Interviewer: What is the target, and what is the binder? The target sequence is: MFLLNQGDNIVYKACEDVLKHIDEDITLTSIANKLNISKNYLCSIFKQQTGENFLEYATRAKMERAKILLKKYDYKVY
The binder is a nanobody of 119 residues, and its starting sequence is: EVQLLESGGGLVQPGGSLRLSCAASGRNIIFLDMAWFRQAPGKERELVSEIILIGMINYADSVKGRFTISRDNSKNTLYLQMNSLKPEDTAVYYCNAKLHAGGGVYDYWGQGTLVTVSS

Computed backbone of the complex, before any changes:
Amino acid sequence: MFLLNQGDNIVYKACEDVLKHIDEDITLTSIANKLNISKNYLCSIFKQQTGENFLEYATRAKMERAKILLKKYDYKVY
Amino acid sequence: EVQLLESGGGLVQPGGSLRLSCAASGRNIIFLDMAWFRQAPGKERELVSEIILIGMINYADSVKGRFTISRDNSKNTLYLQMNSLKPEDTAVYYCNAKLHAGGGVYDYWGQGTLVTVSS
Repeated sequence: MFLLNQGDNIVYKACEDVLKHIDEDITLTSIANKLNISKNYLCSIFKQQTGENFLEYATRAKMERAKILLKKYDYKVY
Repeated sequence: EVQLLESGGGLVQPGGSLRLSCAASGRNIIFLDMAWFRQAPGKERELVSEIILIGMINYADSVKGRFTISRDNSKNTLYLQMNSLKPEDTAVYYCNAKLHAGGGVYDYWGQGTLVTVSS
């Protein structure tokens, strides 16, 4: 099922929060609390819509962030 | 399963513009890593632009400032607005979607659409 309004999608909001706070400790519990839903519900629908669990997504996001930092850091280390 | 259908290619003069479209079906593209690749004759396929992680956008250096990637989630469609086209932009342009699931990555490709930049 395609979503008509992405602003109302719970999983989209969770992903947005991950990217905004990528340099902080981010947990499924903290995001579920912000969205006023249960951790178990967020876990389930996150996997259903994205195809990966929250930890997998967050890890992939941190890896992309790290690639950006390493590109800048290579200049310093050279 | 994800199916991708590109359109919008054609013949254009240098300095001109084109907008490519990639209509997706099977999954909501907002949750896919979406990209445009291109392949010129005799060259390897190269990344042009991508939208990953629900909103992180990257461009190849050769197209920065001239090309804009976007999506319309209500139409489940990815776009590439190409401005200030040059002969070296001539290539078949491919839409790509990556699904990260089950510890792996599934790739889906469209058929390609030809862009020719010539006088």

Designer: The target is an AraC family transcriptional regulator from an unclassified Clostridium, and the sequence may be only one domain of it. Proteins of this family typically bind DNA through helix-turn-helix motifs. Residue numbers here simply run in order along each chain.

Interviewer: Where does the nanobody sit?

Designer: Mostly on helices. Target residues Val11, Tyr12, Cys15 and Ala61 give it a partly greasy surface, edged by charged Arg60, Glu64 and Glu52. At the start, the binder's CDR1 uses Ile30, Phe31 and Asp33, the last in a salt bridge with target Arg60. Its CDR2 uses Ile52, Leu53, Ile54 and Met56, and its CDR3 adds His100 and Ala101. Everything said here about binding comes from computed structure predictions, not from measurements.

Interviewer: Round one makes I52L + G102L, one change in CDR2 and one in CDR3. What happens?

Designer: The pair is predicted to bind far worse, so the template stays as it was. Ile52 rests on target Glu64, and Gly102 lies lightly against Lys47 and Gly51. After the changes, neither new residue can be placed reliably. Leucine is much larger than glycine, so crowding at 102 is a plausible cause, but the pair can't be separated.

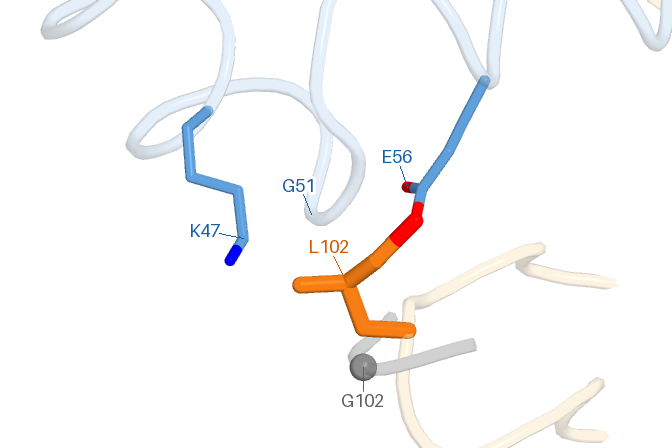
Close-up of G102L near target Lys47, Gly51 and Glu56, with the old side chain gray, the new one orange and the target's residues blue. Throughout, dashed lines are the polar contacts of just the one model drawn; only those that persist from model to model count as bonds in the text.

Interviewer: Round two trims a CDR2 side chain with L53A.

Designer: The predicted effect is neutral, and the template stays. Leu53 touches target Tyr57, Arg60, Ala61 and Glu64, and its backbone hydrogen-bonds to Tyr57. Ala53 keeps that backbone bond but touches only Ala61. The bond doesn't depend on the side chain, which may be why the loss is tolerated. Binder Met56 also picks up Arg65.

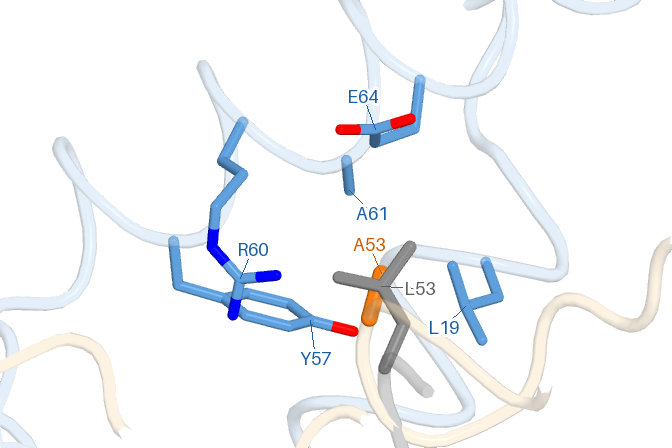
Close-up of L53A with target Leu19, Tyr57, Arg60, Ala61 and Glu64.

Interviewer: Round three is L99I, in CDR3.

Designer: No real change is predicted, so the template is kept. Leu99 only grazes target Thr50, and Ile99 has no lasting contact. Neighboring Ala101 loses Gly51. Swapping one greasy residue for another of equal size probably matters little at such a marginal spot.

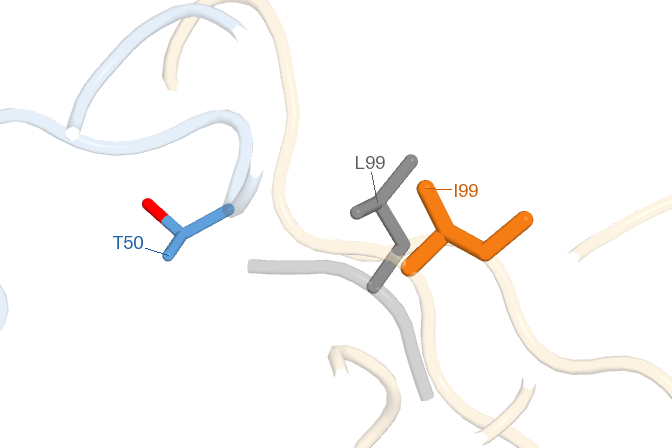
Close-up of L99I beside target Thr50.

Interviewer: Round four enlarges an aromatic residue in CDR1: F31W.

Designer: This one is predicted to bind better, and F31W joins the template. Phe31 touches target Val11, Gln49 and Thr50; Trp31 keeps all three and adds Asn9 and Tyr12. The larger aromatic surface likely covers more of this patch. Met56 also gains Leu19.

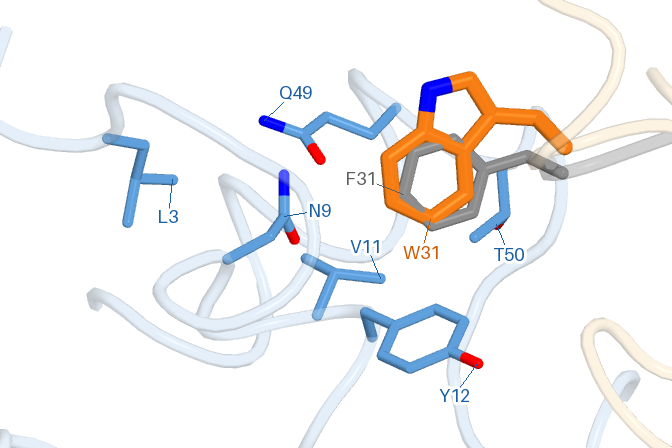
Close-up of F31W with target Leu3, Asn9, Val11, Tyr12, Gln49 and Thr50.

Interviewer: Round five combines L53R + A101T.

Designer: The predicted effect is strongly negative, and the template stands. Leu53 had its backbone bond to Tyr57 and a spread of side-chain contacts, while Ala101 sat against Gly51. Neither replacement settles into a dependable position. Arg53 would put a positive charge near the target's own Arg60, a likely source of repulsion, though A101T may share the blame.

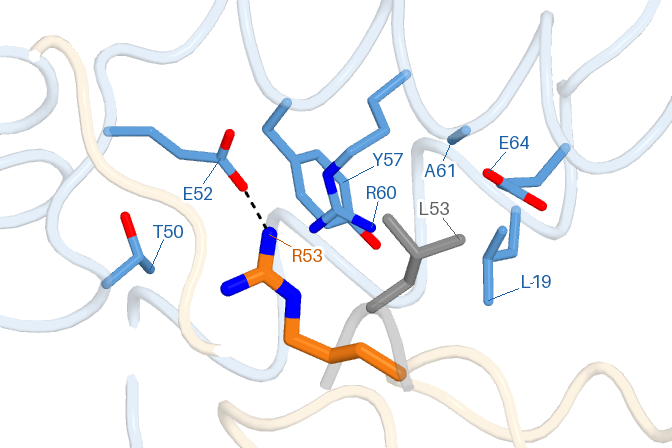
Close-up of L53R with target Leu19, Thr50, Glu52, Tyr57, Arg60, Ala61 and Glu64.

Interviewer: Round six is M34I + G55V, in CDR1 and CDR2.

Designer: The pair is predicted to bind better, and both changes enter the template beside F31W. Residue 34 has no steady target contact before or after. Gly55 merely brushes Leu19, whereas Val55 meets Tyr12, Cys15, Glu16 and Leu19, and its backbone bonds to the backbone of Leu4. Trp31 gives up Tyr12. A greasy side chain where there was none is the likelier source of the gain, but M34I was never tested alone.

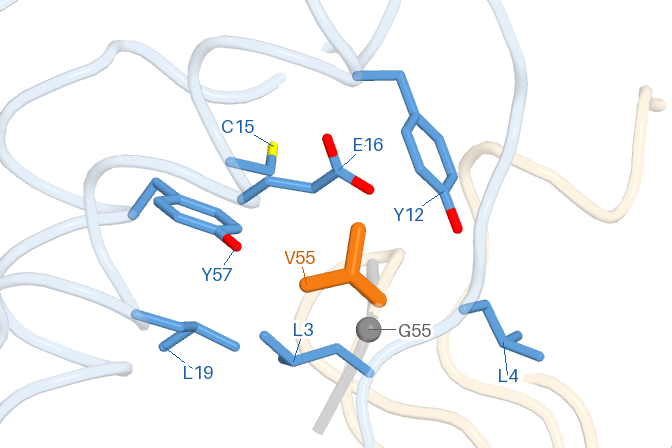
Close-up of G55V with target Leu3, Leu4, Tyr12, Cys15, Glu16, Leu19 and Tyr57.

Interviewer: Round seven makes W31F + V55S.

Designer: It is predicted to bind far worse, leaving the template unchanged. Phe31 loses Asn9, and Ser55 loses the backbone bond to Leu4, touches Cys15 no longer and only skims its other neighbors. The whole pose shifts, and new contacts from binder Leu53 to Leu19 and Asp61 to Tyr75 don't rescue it. Serine is small and polar, a poor substitute for valine on a greasy patch, but the two changes came together.

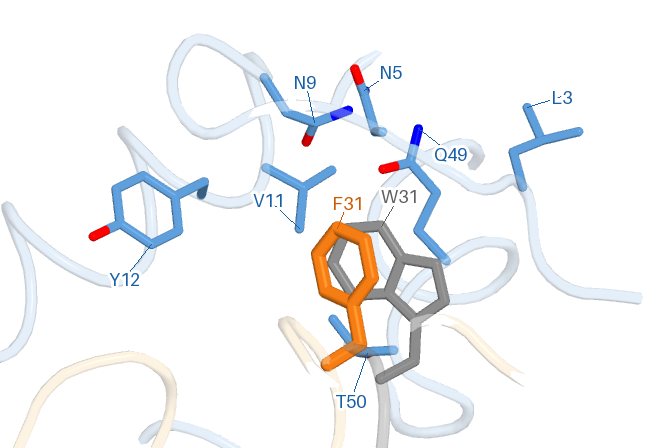
Close-up of W31F with target Leu3, Asn5, Asn9, Val11, Tyr12, Gln49 and Thr50.

Interviewer: Round eight is H100Y, in CDR3.

Designer: Predicted binding is about level, so the template keeps His100. That histidine touches target Glu52 and Arg60 and hydrogen-bonds to Arg60. Tyr100 loses the hydrogen bond but keeps both contacts, perhaps because it too is a flat aromatic.

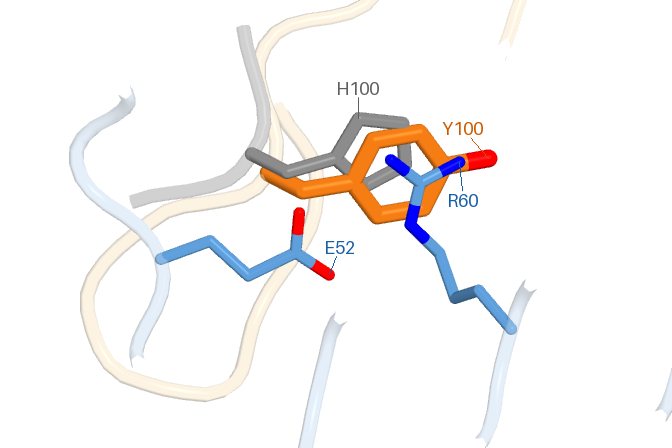
Close-up of H100Y with target Glu52 and Arg60.

Interviewer: Round nine pairs that change with another: W31F + H100Y.

Designer: The predicted effect is negative, and the template remains. Phe31 loses Asn9 and Val11, while Tyr100 behaves as it did alone. Binder Ile30 also drops Gln6, and Ile54 drops Thr50. Since H100Y alone was neutral, suspicion falls on the smaller ring at 31, unless the two interact.

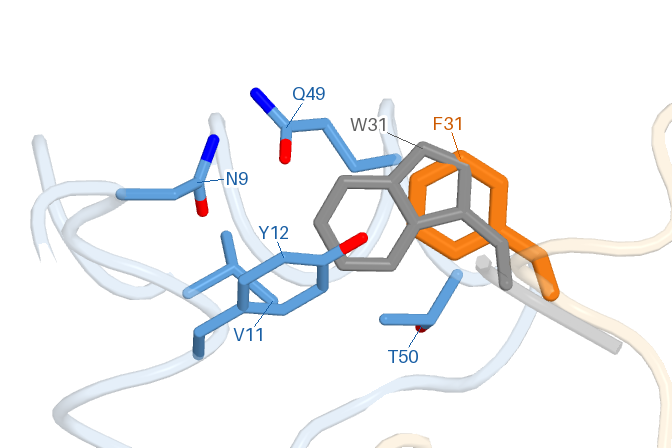
Close-up of W31F with target Asn9, Val11, Tyr12, Gln49 and Thr50.

Interviewer: Round ten is W31F + L99R.

Designer: Again the design is predicted to bind worse, and nothing is carried forward. Phe31 keeps Gln49 and Thr50 but loses Asn9 and Val11. Arg99 finds no steady partner, so its charge seems to buy nothing. The reduced aromatic surface at 31 may be the cost, though the pair leaves that open.

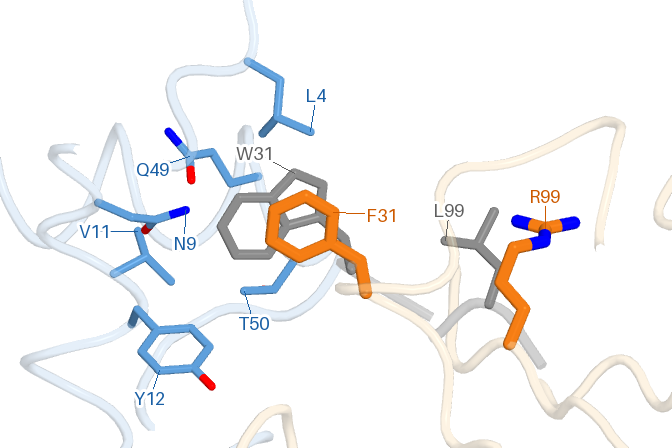
Close-up of W31F + L99R with target Leu4, Asn9, Val11, Tyr12, Gln49 and Thr50.

Interviewer: Round eleven is W31F + V55D.

Designer: Worse, by prediction, so the template holds. Asp55 loses valine's contacts and its backbone bond to Leu4, and now sits near target Glu16. Two negative charges should repel. The pose shifts, and Ile54 and Met56 lose Thr50 and Leu19. Phe31 trades Asn9 for Tyr12, so its share of the damage is unclear.

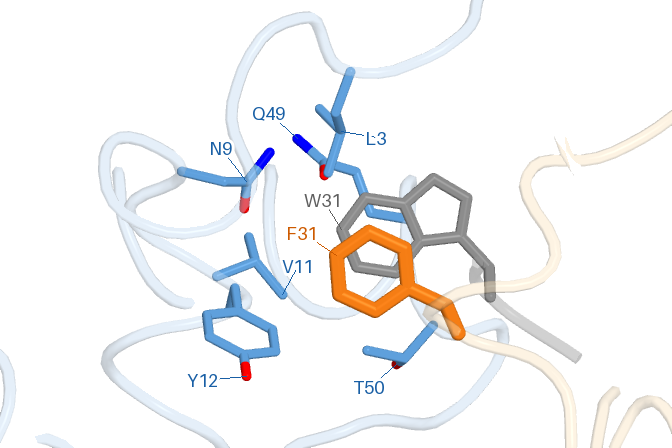
Close-up of W31F with target Leu3, Asn9, Val11, Tyr12, Gln49 and Thr50.

Interviewer: Round twelve is D33T + L53Q.

Designer: The predicted effect is strongly negative, and the template stays. Thr33 has no steady contact, so the salt bridge to Arg60 is gone. Gln53 actually looks busy: it keeps the backbone bond to Tyr57, and its side chain bonds to Tyr57's backbone and to Arg60. Yet the pose shifts. Losing the negative charge opposite Arg60 is a reasonable suspect, and the new hydrogen bonds evidently don't compensate.

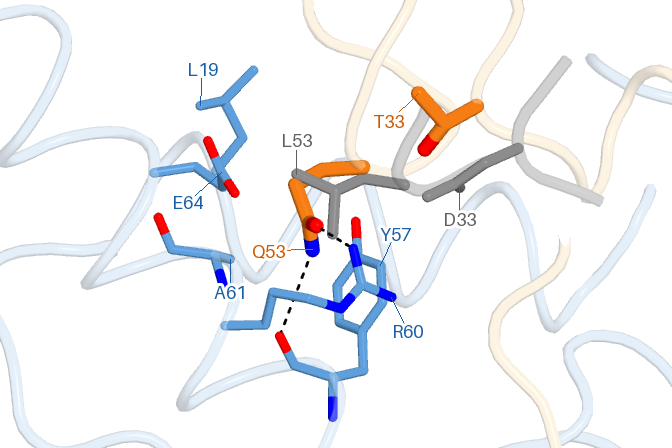
Close-up of D33T + L53Q with target Leu19, Tyr57, Arg60, Ala61 and Glu64.

Interviewer: Round thirteen is L53G + H100Y.

Designer: It is predicted to bind worse, so neither change is kept. Gly53 retains only the backbone bond to Tyr57, and the pose shifts, with Met56 swapping Glu64 for Ala61 and Arg65. As H100Y was neutral alone, glycine is the likelier problem, perhaps because it has no side chain to offer.

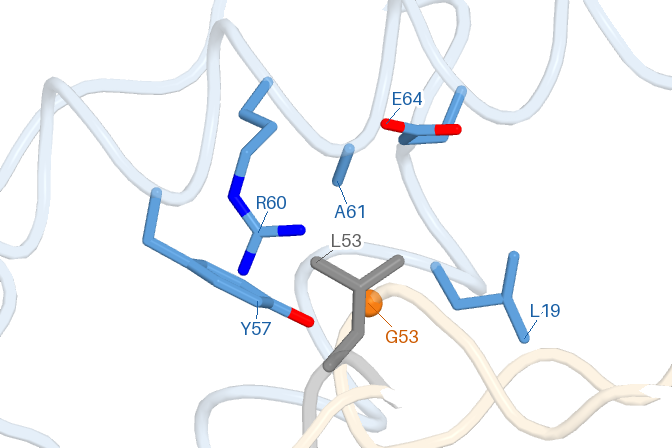
Close-up of L53G with target Leu19, Tyr57, Arg60, Ala61 and Glu64.

Interviewer: Round fourteen is I52K + H100W.

Designer: The predicted effect is negative, and the template is untouched. Lys52 gains a salt bridge with target Glu64, which looks attractive. Trp100, however, keeps Arg60 but loses Glu52 and the hydrogen bond. Tryptophan may simply be too bulky there, but the pair can't settle it.

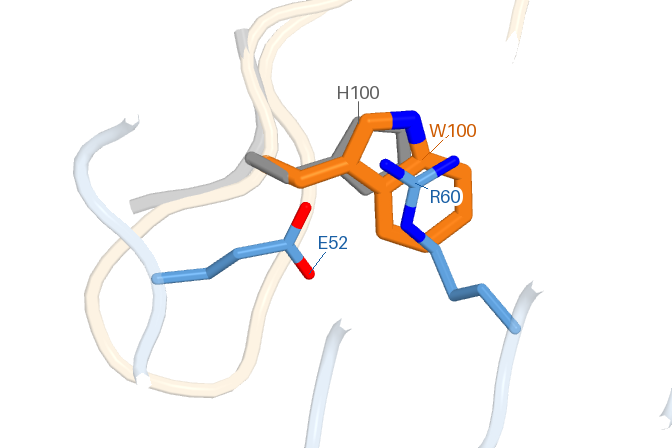
Close-up of H100W with target Glu52 and Arg60.

Interviewer: Round fifteen is D33T + V55L.

Designer: This pair is predicted to bind worse, and the template is retained. Leu55 keeps every contact of Val55 and adds Leu4. Thr33 only grazes Arg60, with no salt bridge. The lost charge pairing is the more obvious weakness, though a poor fit for the larger leucine isn't excluded.

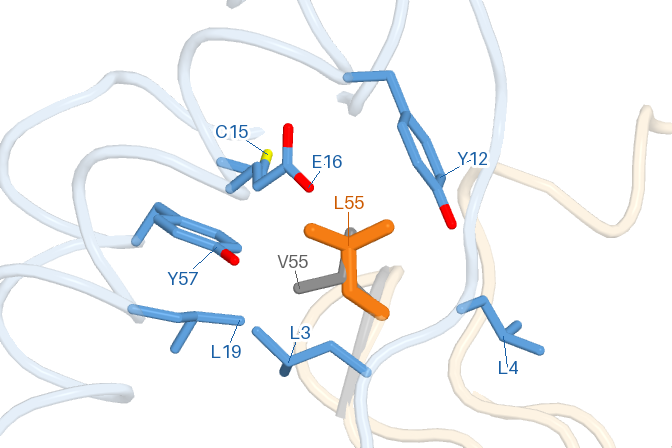
Close-up of V55L with target Leu3, Leu4, Tyr12, Cys15, Glu16, Leu19 and Tyr57.

Interviewer: Round sixteen is L53S + G102Y.

Designer: Predicted binding falls sharply, so the template stays. Ser53 keeps its backbone bond to Tyr57 and still touches Tyr57 and Ala61. Tyr102 finds no steady contact, and Ala101 loses Gly51. A large side chain in place of glycine could be disruptive, but serine's part is unresolved.

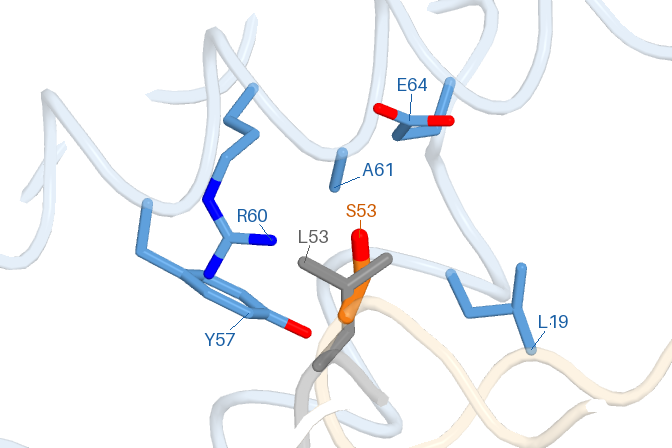
Close-up of L53S with target Leu19, Tyr57, Arg60, Ala61 and Glu64.

Interviewer: Round seventeen is L53I on its own.

Designer: There is no meaningful predicted difference, and the template keeps Leu53. Ile53 holds the backbone bond to Tyr57 and loses only Glu64. The two side chains are equally greasy and similar in size, which fits a neutral result.

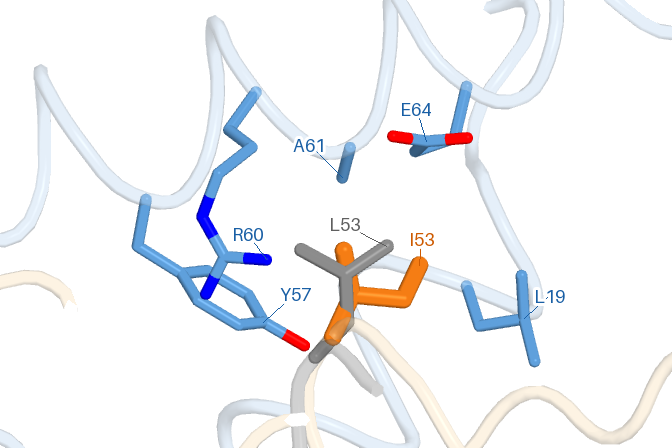
Close-up of L53I with target Leu19, Tyr57, Arg60, Ala61 and Glu64.

Interviewer: Round eighteen adds a neighbor: L53I + M56V.

Designer: Now the design is predicted to bind worse, and the template stays. Ile53 keeps its contacts, but Val56 holds only Leu19, where Met56 also reached Met1 and Glu64. With L53I neutral alone, the shorter side chain at 56 is the likelier cause.

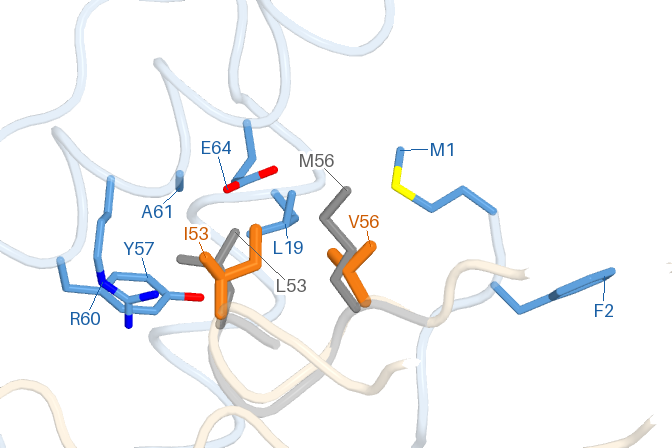
Close-up of L53I + M56V with target Met1, Phe2, Leu19, Tyr57, Arg60, Ala61 and Glu64.

Interviewer: Round nineteen is I54T + M56K, both in CDR2.

Designer: The pair is predicted to bind better, and both changes join the template. Contacts alone don't explain it: Thr54 keeps Tyr12 and Cys15 but drops Thr50 and Tyr57, and Lys56 keeps Leu19 and Glu64 but drops Met1. Trp31 regains Tyr12. A positive charge near acidic Glu64 may help, though no salt bridge appears and the two changes weren't separated.

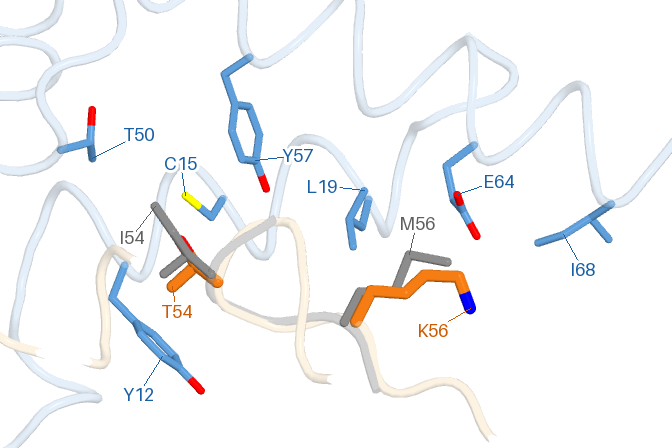
Close-up of I54T + M56K with target Tyr12, Cys15, Leu19, Thr50, Tyr57, Glu64 and Ile68.

Interviewer: So which design finishes as the best?

Designer: The one from round nineteen, carrying F31W, M34I, G55V, I54T and M56K. It is predicted to bind far better than the start. Its sequence is: EVQLLESGGGLVQPGGSLRLSCAASGRNIIWLDIAWFRQAPGKERELVSEIILTVKINYADSVKGRFTISRDNSKNTLYLQMNSLKPEDTAVYYCNAKLHAGGGVYDYWGQGTLVTVSS

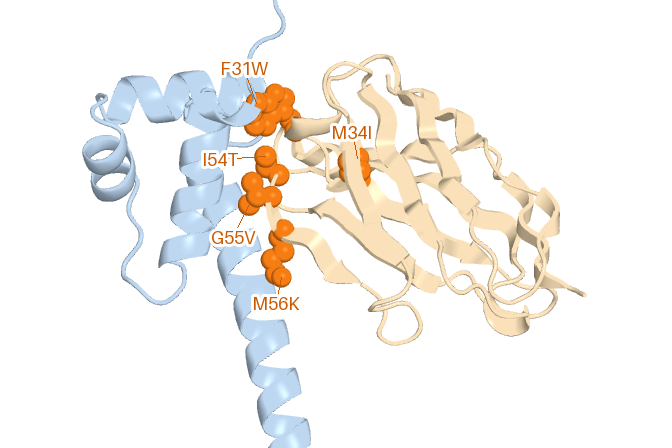
The whole final complex, with the target pale blue, the binder pale orange and the side chains that differ from the start shown as orange spheres.

Interviewer: What does this target want from a binder?

Designer: The predictions favor a broad aromatic at 31, where tryptophan spans target Asn9, Val11, Tyr12, Gln49 and Thr50. F31W helped alone, and every design that reversed it did worse, though always with a second change. At 55, they favor a compact greasy side chain against Tyr12, Cys15 and Leu19; serine and aspartate there came with losses, and leucine's result is clouded by D33T. Keep a negative charge at 33 for Arg60, since both designs without it did worse, again in pairs.

Interviewer: And the other positions?

Designer: Position 53 tolerates leucine, isoleucine or alanine, while arginine, glutamine, glycine and serine appeared only in losing pairs. Position 56 seems to want a long side chain, with lysine favored alongside threonine at 54. An aromatic of moderate size suits 100: histidine and tyrosine came out level, while tryptophan sat in a losing pair. Glycine at 102 is best left alone, as both bulky replacements came with large predicted losses. Finally, match charge to the surroundings: avoid negative groups near Glu16 and positive ones near Arg60. And don't count contacts as proof, because added hydrogen bonds or salt bridges sometimes accompanied worse predictions.